# Mutating an antibody Fv against the chromophore lyase CpcT/CpeT

The target was the chromophore lyase CpcT/CpeT from Paulinella chromatophora.

Target sequence: MSASLSQLVHQLSARFNNQQQAFDNPPLYAHIVVNCRPLVHLLPGSLLIEQSYAMDPLKPYRIRVLRAQTRDEKLIIFSYSLSDEQKYWGSVYEPERMLKIEEKDLQAIEGCNYIVRKKNSNFIGEVEPGCRCLVDRKGVTTYIVSKFELTNKGEMRTLDRGHNPVTHEQLWGSLGGVFEFNRTTDFSKEIPYDWIEEWKK

Starting Fv, numbered sequentially along its heavy (H:) and light (L:) chains: VH: QVQLVQSGSELKKPGASVKVSCKASGYTFTSYDMNWVRQAPGQGLEWMGWINPRTGDTTYAQGFTGRFVFSLDTSVSTAYLQISSLKAEDTAVYYCAREWFSGYEDFDYWGQGTLVTVSS VL: DIQLTQSPSFLSASVGDRVTITCRASQGIDYYLAWYQQKPGKAPKLLIYHASTLQSGVPSRFSGSGSGTEFTLTISSLQPEDFATYYCQQYNNWPTFGGGTKVEIK

The two are predicted to dock like this:
Amino acid sequence: MSASLSQLVHQLSARFNNQQQAFDNPPLYAHIVVNCRPLVHLLPGSLLIEQSYAMDPLKPYRIRVLRAQTRDEKLIIFSYSLSDEQKYWGSVYEPERMLKIEEKDLQAIEGCNYIVRKKNSNFIGEVEPGCRCLVDRKGVTTYIVSKFELTNKGEMRTLDRGHNPVTHEQLWGSLGGVFEFNRTTDFSKEIPYDWIEEWKK
Amino acid sequence: QVQLVQSGSELKKPGASVKVSCKASGYTFTSYDMNWVRQAPGQGLEWMGWINPRTGDTTYAQGFTGRFVFSLDTSVSTAYLQISSLKAEDTAVYYCAREWFSGYEDFDYWGQGTLVTVSS
Amino acid sequence: DIQLTQSPSFLSASVGDRVTITCRASQGIDYYLAWYQQKPGKAPKLLIYHASTLQSGVPSRFSGSGSGTEFTLTISSLQPEDFATYYCQQYNNWPTFGGGTKVEIK
């Protein structure tokens, strides 16, 4: 379990880009950059994630703090919002600004944690059951169905959809809509050795 | 819209071979694993295995290692099931089913099924 | 392999009845269970995944519950189109299916 947690955090610690998919399928897939980078001064497994359109890399449409942990012999990624998100936009490109994020700035997002399974050499994550991960979009509250796959070759595949909480009708997200990302920058060398040692215990 | 369209029913003699096709449309074929499921007449569903269309890697359930071969032609978004040395007990409906995302998932879309009848 | 035992194998019910079908796993599968409906001559149709999450387009009279080793599918008010065979399927590991529950008109 501790080896899998370390591997998960190493594989998450990267910049990902779906440029090939976006250029090959322009009306179907936006060109997205995902940055996921260790918050080395916070609790072990803490990562800053910024998701942006490639043409606006400093204006992420989503910024979160993730914390990968083992709970009850399962891999779980806990999701946190930041109390003043816009203040931290673009910090994933500036390590000194990342250091200004403090534990008190994190707010747990109920129902939005990911349960992660390791299958062969890949990690498969999905939002916890219960349809409780709520987001407002276009004036309508939806629950998120969200999955990711993370390969040992640095690929990341994601799917996000929003559903009506009463009818379960899909209200947004592509019907065929798996985003296909390649690893373009490696941040795994920034993972503190102290985290790795803590996970061995 | 997602569709899986299978080839038509087959009537075969013992010892022959059959190749069932499953043509996918409405999604990116290489993004989802393809599964094969057997249903003998009047019986329940039996998972036969899957094939990963990105890598070509196959996994066969116990009892399906040998005479059953999965393959792909990604240029036409088609998966194939080939059964060699057909036996009467191979008489069944064979379904292709799309696995949601990657291996070890539920099956969100199914082909209409292909009846293979093996009789002497 | 993880064995799934469905009960009952067969039930007879009237339109409007509340129907409950159970699926028991031979070992813990957390929430990795799906339910399918199959009508004669047709392919199975996914109703519920992740034990309790309704697939898009499935009527709200269908619901699922359970975790670990015990799971249920409930139809709150049976409709004429609900007479079918229902299968559970686990995907915690290599997929396996339950033996099915045939729901027929009384």

Every structure and every shift in binding described here came from computation, not experiment.

## 1. H:Ser31 and L:His50

The first mutant changed H:serine 31 to threonine and L:histidine 50 to tyrosine. The serine had touched target Arg157, Val178 and Glu180, and the histidine target Glu126 and Pro129. In the model, the pair appeared to leave binding no better or worse, so the parent sequence stayed.

Threonine kept serine's contacts. Tyrosine lay against target Glu126, Glu128 and Pro129 and hydrogen-bonded to the Val127 backbone, but H:Tyr32 left target Val178, perhaps offsetting that gain.

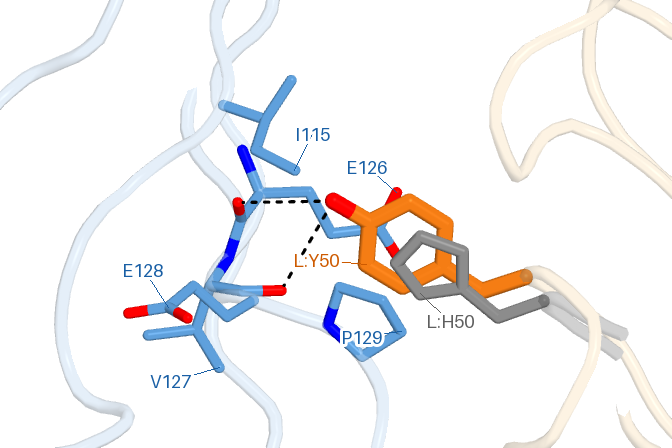
L:histidine 50 (gray) to tyrosine (orange), with target Ile115 and Glu126 through Pro129 in blue. Only one of the repeated predictions is pictured each time, with dashes for its possible hydrogen bonds; the text follows the consensus of the predictions, so the two can differ.

## 2. H:Tyr32 and L:Tyr32

H:tyrosine 32 to leucine came with L:tyrosine 32 to glutamine. The heavy-chain ring had rested on target Val178, while the other packed against and hydrogen-bonded to target Arg117. The computed outcome was strongly negative for binding.

No reliable pose emerged, so I could only infer that at least one ring helped seat the antibody.

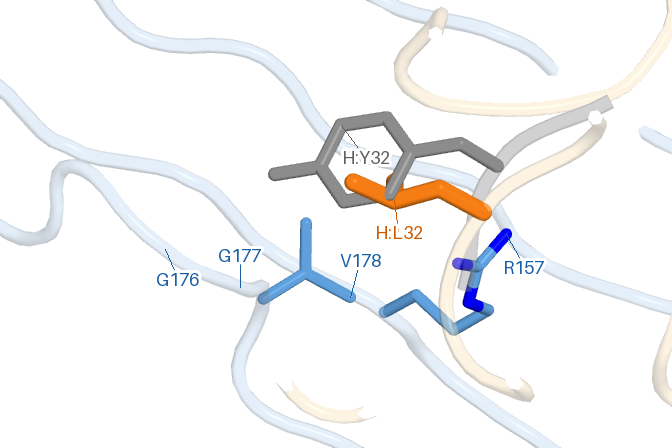
H:tyrosine 32 to leucine, near target Arg157 and Val178.

## 3. L:Asn93

L:asparagine 93 to aspartate altered a residue with no lasting target contact. The predicted interaction was essentially undisturbed, and the mutation was not kept.

Aspartate found no partner either, although some heavy-chain contacts were reshuffled.

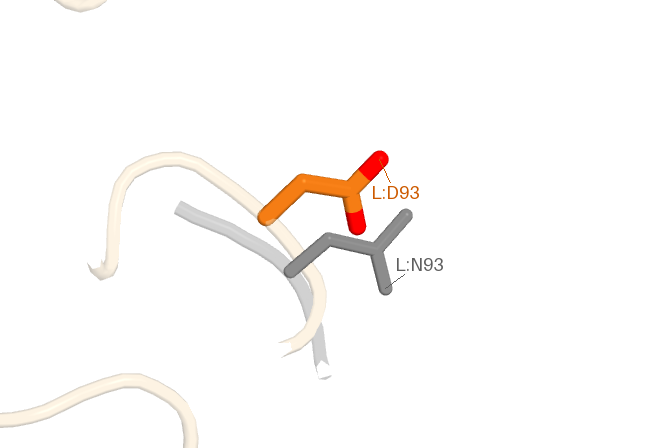
L:asparagine 93 to aspartate, with no target residue near enough to draw.

## 4. H:Trp100 and H:Phe101

This mutant changed H:tryptophan 100 to phenylalanine and H:phenylalanine 101 to tryptophan. The former had touched target Lys147 and Leu159, the latter Glu149 and Arg157. With the rings exchanged, the Fv was predicted to grip far more tightly, and it became the parent sequence.

H:Phe100 nestled among target Lys147, Arg157, Leu159 and Val178, with a backbone hydrogen bond to Arg157. H:Trp101 covered target Ile124 through Glu126 and Lys147. The ring sizes probably fitted better this way round, though neither mutation was tested alone.

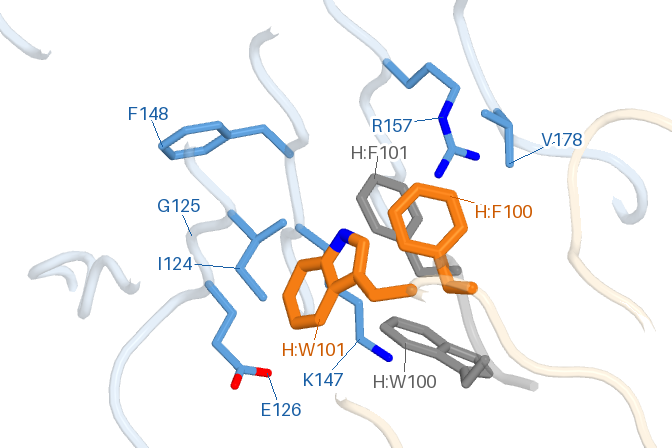
H:tryptophan 100 to phenylalanine and H:phenylalanine 101 to tryptophan, the old binder overlaid on the new pose, near target Ile124, Lys147 and Arg157.

## 5. H:Asp106 and L:His50

H:aspartate 106 to tyrosine accompanied L:histidine 50 to tyrosine. The aspartate had no stable target partner, and the histidine met target Glu126 and Pro129. The mutant was expected to bind much less avidly than the parent sequence.

L:Tyr50 retained that packing, but H:Tyr106 only grazed target Lys147. The pose moved and H:Phe100 lost its hydrogen bond, possibly because of the added bulk or missing charge at H:106.

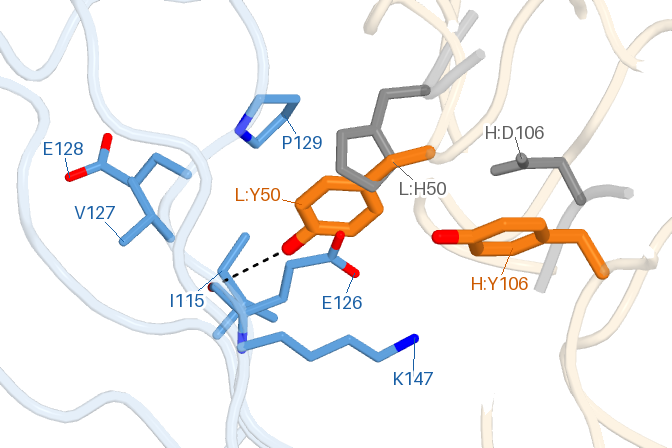
L:histidine 50 and H:aspartate 106, each to tyrosine, near target Glu126, Pro129 and Lys147.

## 6. H:Glu99, H:Asp106 and L:His50

Next came H:glutamate 99 to histidine, H:aspartate 106 to glutamate and L:histidine 50 to tyrosine. Only L:His50 had engaged the target, at Glu126 and Pro129. The prediction placed this mutant below the parent sequence.

H:His99 made no steady contact, H:Glu106 brushed target Lys147, and L:Tyr50 hydrogen-bonded to the target's Glu126 backbone. The pose moved again, suggesting that the heavy-chain mutations had disturbed CDR-H3.

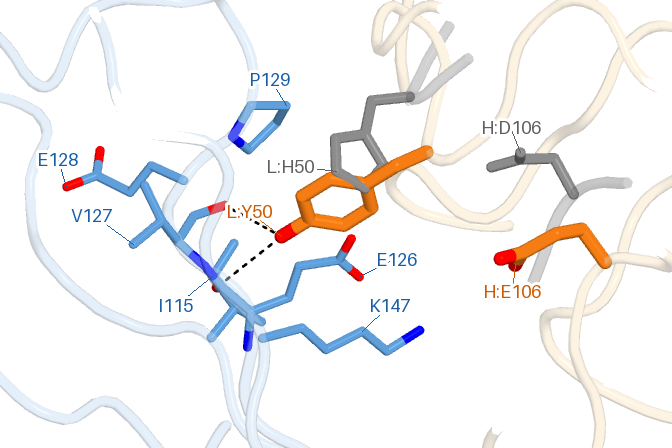
L:histidine 50 to tyrosine and H:aspartate 106 to glutamate, near target Glu126, Pro129 and Lys147.

## 7. H:Glu99 and L:His50

H:glutamate 99 to glycine, at a noncontacting position, was paired with L:histidine 50 to tyrosine, facing target Glu126 and Pro129. In the model, these appeared to improve binding, and both were carried forward.

Tyrosine made the same contacts as in mutant 1, and L:Asn92 gained backbone hydrogen bonds to target Arg117 and Lys119. Since this tyrosine had also appeared in neutral and poorer mutants, context evidently mattered; glycine may have let CDR-H3 settle.

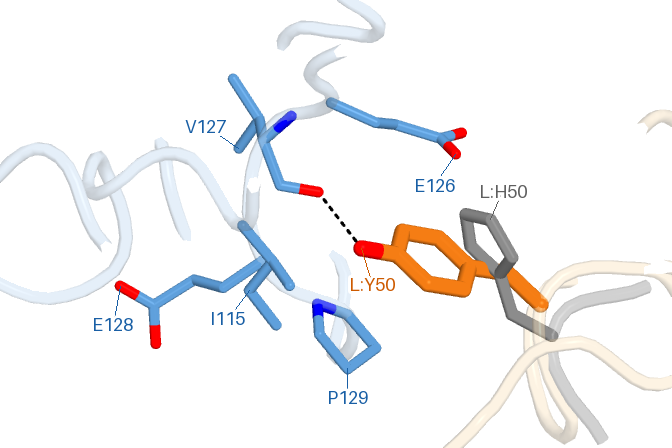
L:histidine 50 to tyrosine, beside target Glu126 through Pro129.

## 8. H:Pro53, H:Asp57 and H:Thr58

H:proline 53 to threonine, H:aspartate 57 to asparagine and H:threonine 58 to proline altered CDR-H2 residues without steady target contacts. The computed effect on binding was negative.

The replacements also stayed clear, yet H:Tyr104 and L:Asn92 lost their backbone hydrogen bonds to target Arg117. Nothing local explained this, though relocating a proline could have reshaped the loop.

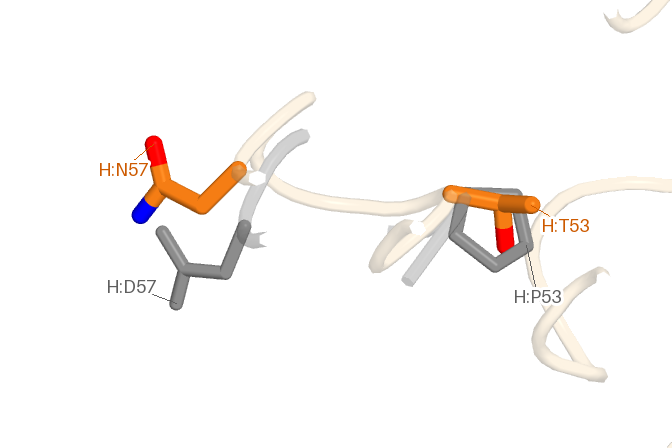
H:proline 53 to threonine and H:aspartate 57 to asparagine, with no target residue within drawing range.

## 9. H:Trp101, H:Ser102 and L:Trp94

This mutant combined H:tryptophan 101 to tyrosine, H:serine 102 to glycine and L:tryptophan 94 to histidine. Only H:Trp101 had touched the target, along Ile124 through Glu126 and Lys147. The modelled interaction was reinforced, giving a new parent sequence.

H:Tyr101 packed against target Ile124, Lys147 and Glu149 and hydrogen-bonded to the Gly125 and Phe148 backbones. A hydroxyl-bearing ring plausibly suited that exposed backbone, although the other mutations may have contributed.

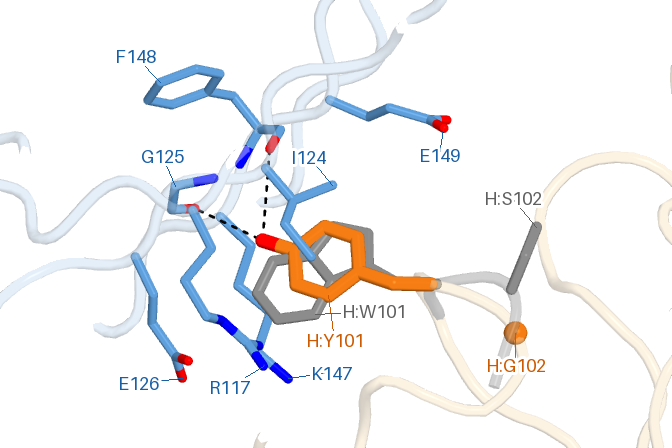
H:tryptophan 101 to tyrosine and H:serine 102 to glycine, near target Ile124, Gly125 and Phe148.

## 10. H:Glu105 and H:Asp106

H:glutamate 105 to tyrosine came with H:aspartate 106 to glutamate. H:Glu105 had formed a salt bridge with target Lys147 near the like-charged Glu126, while H:Asp106 scarcely reached that lysine. So mutated, the Fv was predicted to hold about as tightly as the parent sequence, which was retained.

H:Glu106 inherited both the bridge and the repulsion. H:Tyr105 took over contacts with target Gly125 and Lys147 from H:Tyr101, apparently an even trade.

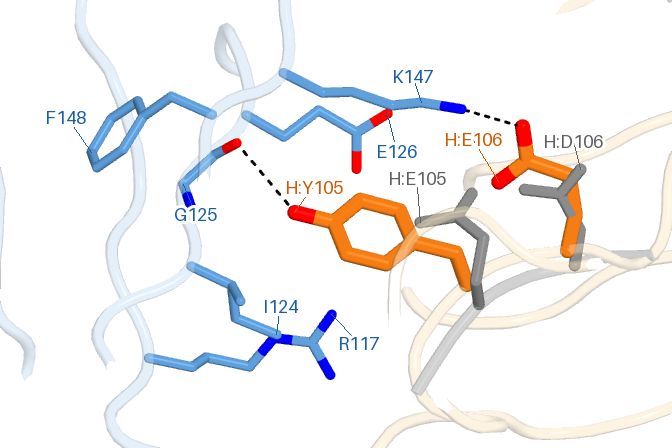
H:glutamate 105 to tyrosine and H:aspartate 106 to glutamate, near target Gly125, Glu126 and Lys147.

## 11. H:Glu105 and H:Tyr109

H:glutamate 105 to tyrosine, at the bridge to target Lys147, was joined by H:tyrosine 109 to serine, at a noncontacting position. This Fv was expected to bind less avidly than the parent sequence.

H:Tyr105 again took the target's Gly125 backbone, and H:Tyr101 turned to target Lys119 and Asn122. Nothing replaced the salt bridge, which was the likely cost.

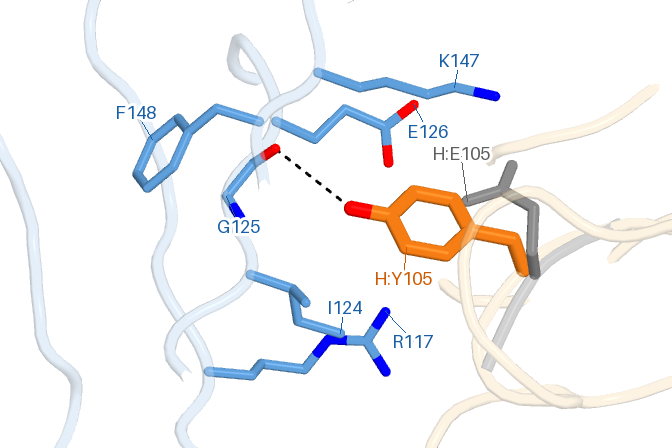
H:glutamate 105 to tyrosine, near target Ile124, Gly125 and Lys147.

## 12. H:Glu105, H:Asp106 and H:Tyr109

H:glutamate 105 to tyrosine, H:aspartate 106 to glutamate and H:tyrosine 109 to serine were then combined. The old residues had respectively bridged to target Lys147, grazed it and made no steady contact. The prediction put this mutant slightly above the parent sequence, which it replaced.

H:Tyr101 and H:Tyr105 sat much as in mutant 11, but H:Glu106, the sole difference, restored the bridge, probably explaining the recovery. Comparison with mutant 10 suggested a small, indirect benefit from H:Ser109.

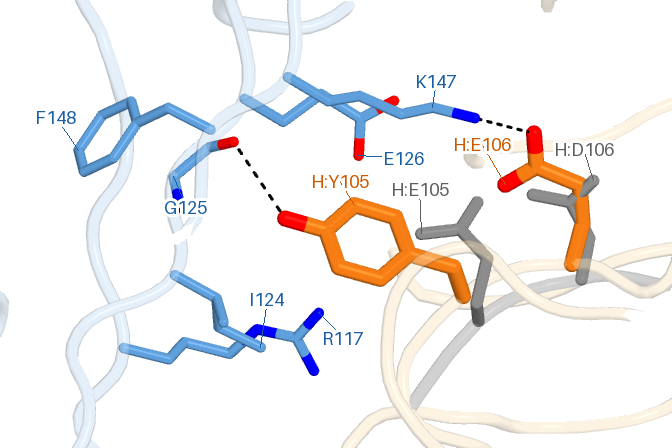
H:glutamate 105 to tyrosine and H:aspartate 106 to glutamate, beside target Ile124, Glu126 and Lys147.

## 13. H:Phe100, H:Ser109 and L:Thr53

The mutations were H:phenylalanine 100 to tryptophan, H:serine 109 to tyrosine and L:threonine 53 to arginine. Phenylalanine had occupied the target patch around Leu159, serine had no partner, and threonine touched target Cys131. In the model, binding appeared worse.

Tryptophan added target Thr158, and arginine formed a salt bridge with target Glu126, but H:Tyr104 and H:Tyr105 lost contacts along target Ile124 through Glu126. The larger side chains may have displaced them.

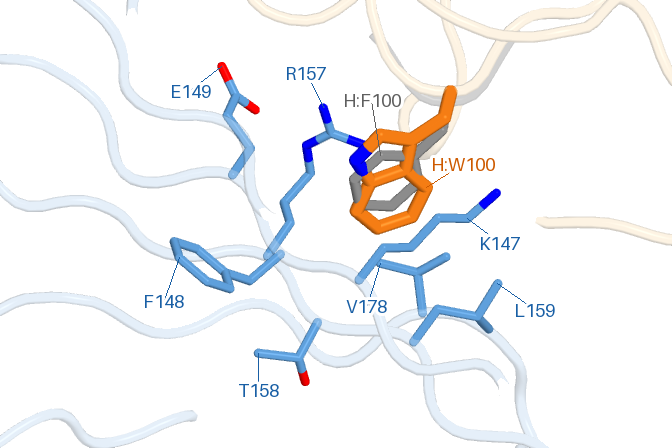
H:phenylalanine 100 to tryptophan, among target Lys147, Arg157, Leu159 and Val178.

## 14. L:Tyr31, L:Thr53 and L:His94

This mutant changed L:tyrosine 31 to tryptophan, L:threonine 53 to arginine and L:histidine 94 to tryptophan. Tyrosine had rested on target Pro129 and threonine on Cys131, with histidine unengaged. The computed outcome was slightly negative for binding.

Neither tryptophan added a contact. Arginine reached target Glu126 and Val145, while H:Phe100 slipped off target Leu159, perhaps outweighing that gain.

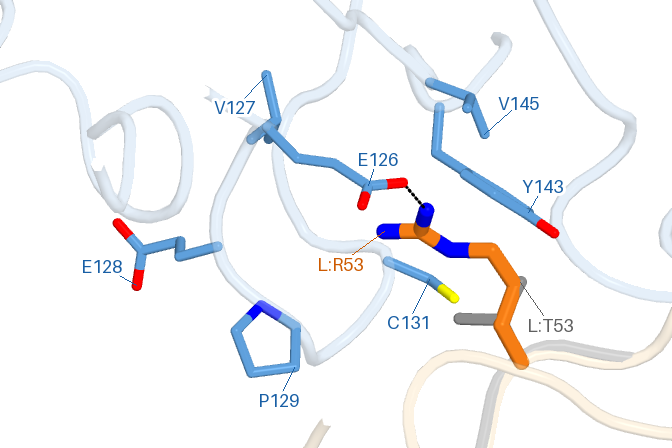
L:threonine 53 to arginine, near target Glu126, Cys131 and Val145.

## 15. H:Ser109, L:Thr53 and L:Gln55

H:serine 109 to tyrosine accompanied L:threonine 53 to arginine and L:glutamine 55 to glutamate. Only the threonine had touched the target, at Cys131. The predicted interaction was slightly undermined.

Arginine again paired with target Glu126 and the others remained unengaged, so the contacts did not explain the decline.

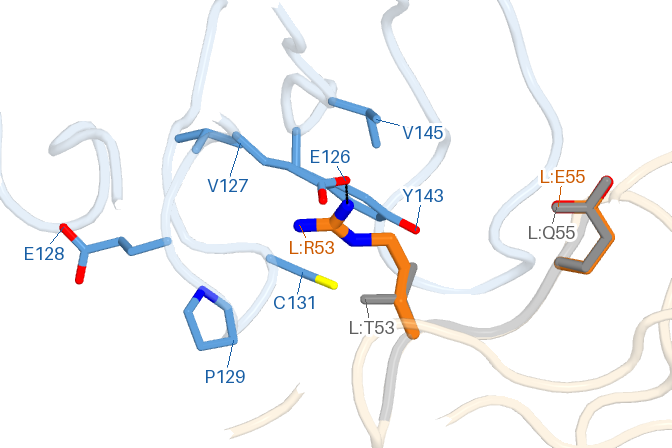
L:threonine 53 to arginine and L:glutamine 55 to glutamate, with target Glu126, Cys131 and Val145.

## What the predictions favored

Mutant 12 was the best overall, with a confidently modelled interface and far better predicted binding than the starting Fv.

Final sequence: VH: QVQLVQSGSELKKPGASVKVSCKASGYTFTSYDMNWVRQAPGQGLEWMGWINPRTGDTTYAQGFTGRFVFSLDTSVSTAYLQISSLKAEDTAVYYCARGFYGGYYEFDSWGQGTLVTVSS VL: DIQLTQSPSFLSASVGDRVTITCRASQGIDYYLAWYQQKPGKAPKLLIYYASTLQSGVPSRFSGSGSGTEFTLTISSLQPEDFATYYCQQYNNHPTFGGGTKVEIK

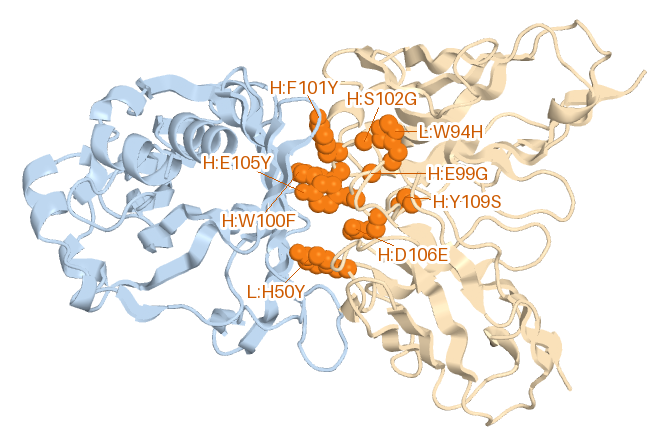
The final complex, with the target pale blue, the Fv pale orange and side chains that differ from the start as orange spheres.

It carried H:Gly99, H:Phe100, H:Tyr101, H:Gly102, H:Tyr105, H:Glu106, H:Ser109, L:Tyr50 and L:His94.

The predictions favored an aromatic CDR-H3: phenylalanine at H:100 against target Arg157, Leu159 and Val178, and tyrosines at H:101, H:104 and H:105 around target Ile124, combining packing with hydrogen bonds. They also favored an acid paired with target Lys147, supplied by glutamate at H:106 once H:105 was tyrosine. Around this core, the best design kept H:Tyr32 on target Val178, L:Tyr32 on target Arg117 and L:Tyr50 along target Glu126 through Pro129.

They disfavored replacing both position 32 tyrosines or abandoning the Lys147 bridge. Tyrosine at H:106, a relocated CDR-H2 proline and arginine at L:53 appeared only in poorer mutants, though always alongside other mutations. An added salt bridge or a larger ring was no guarantee of better predicted binding.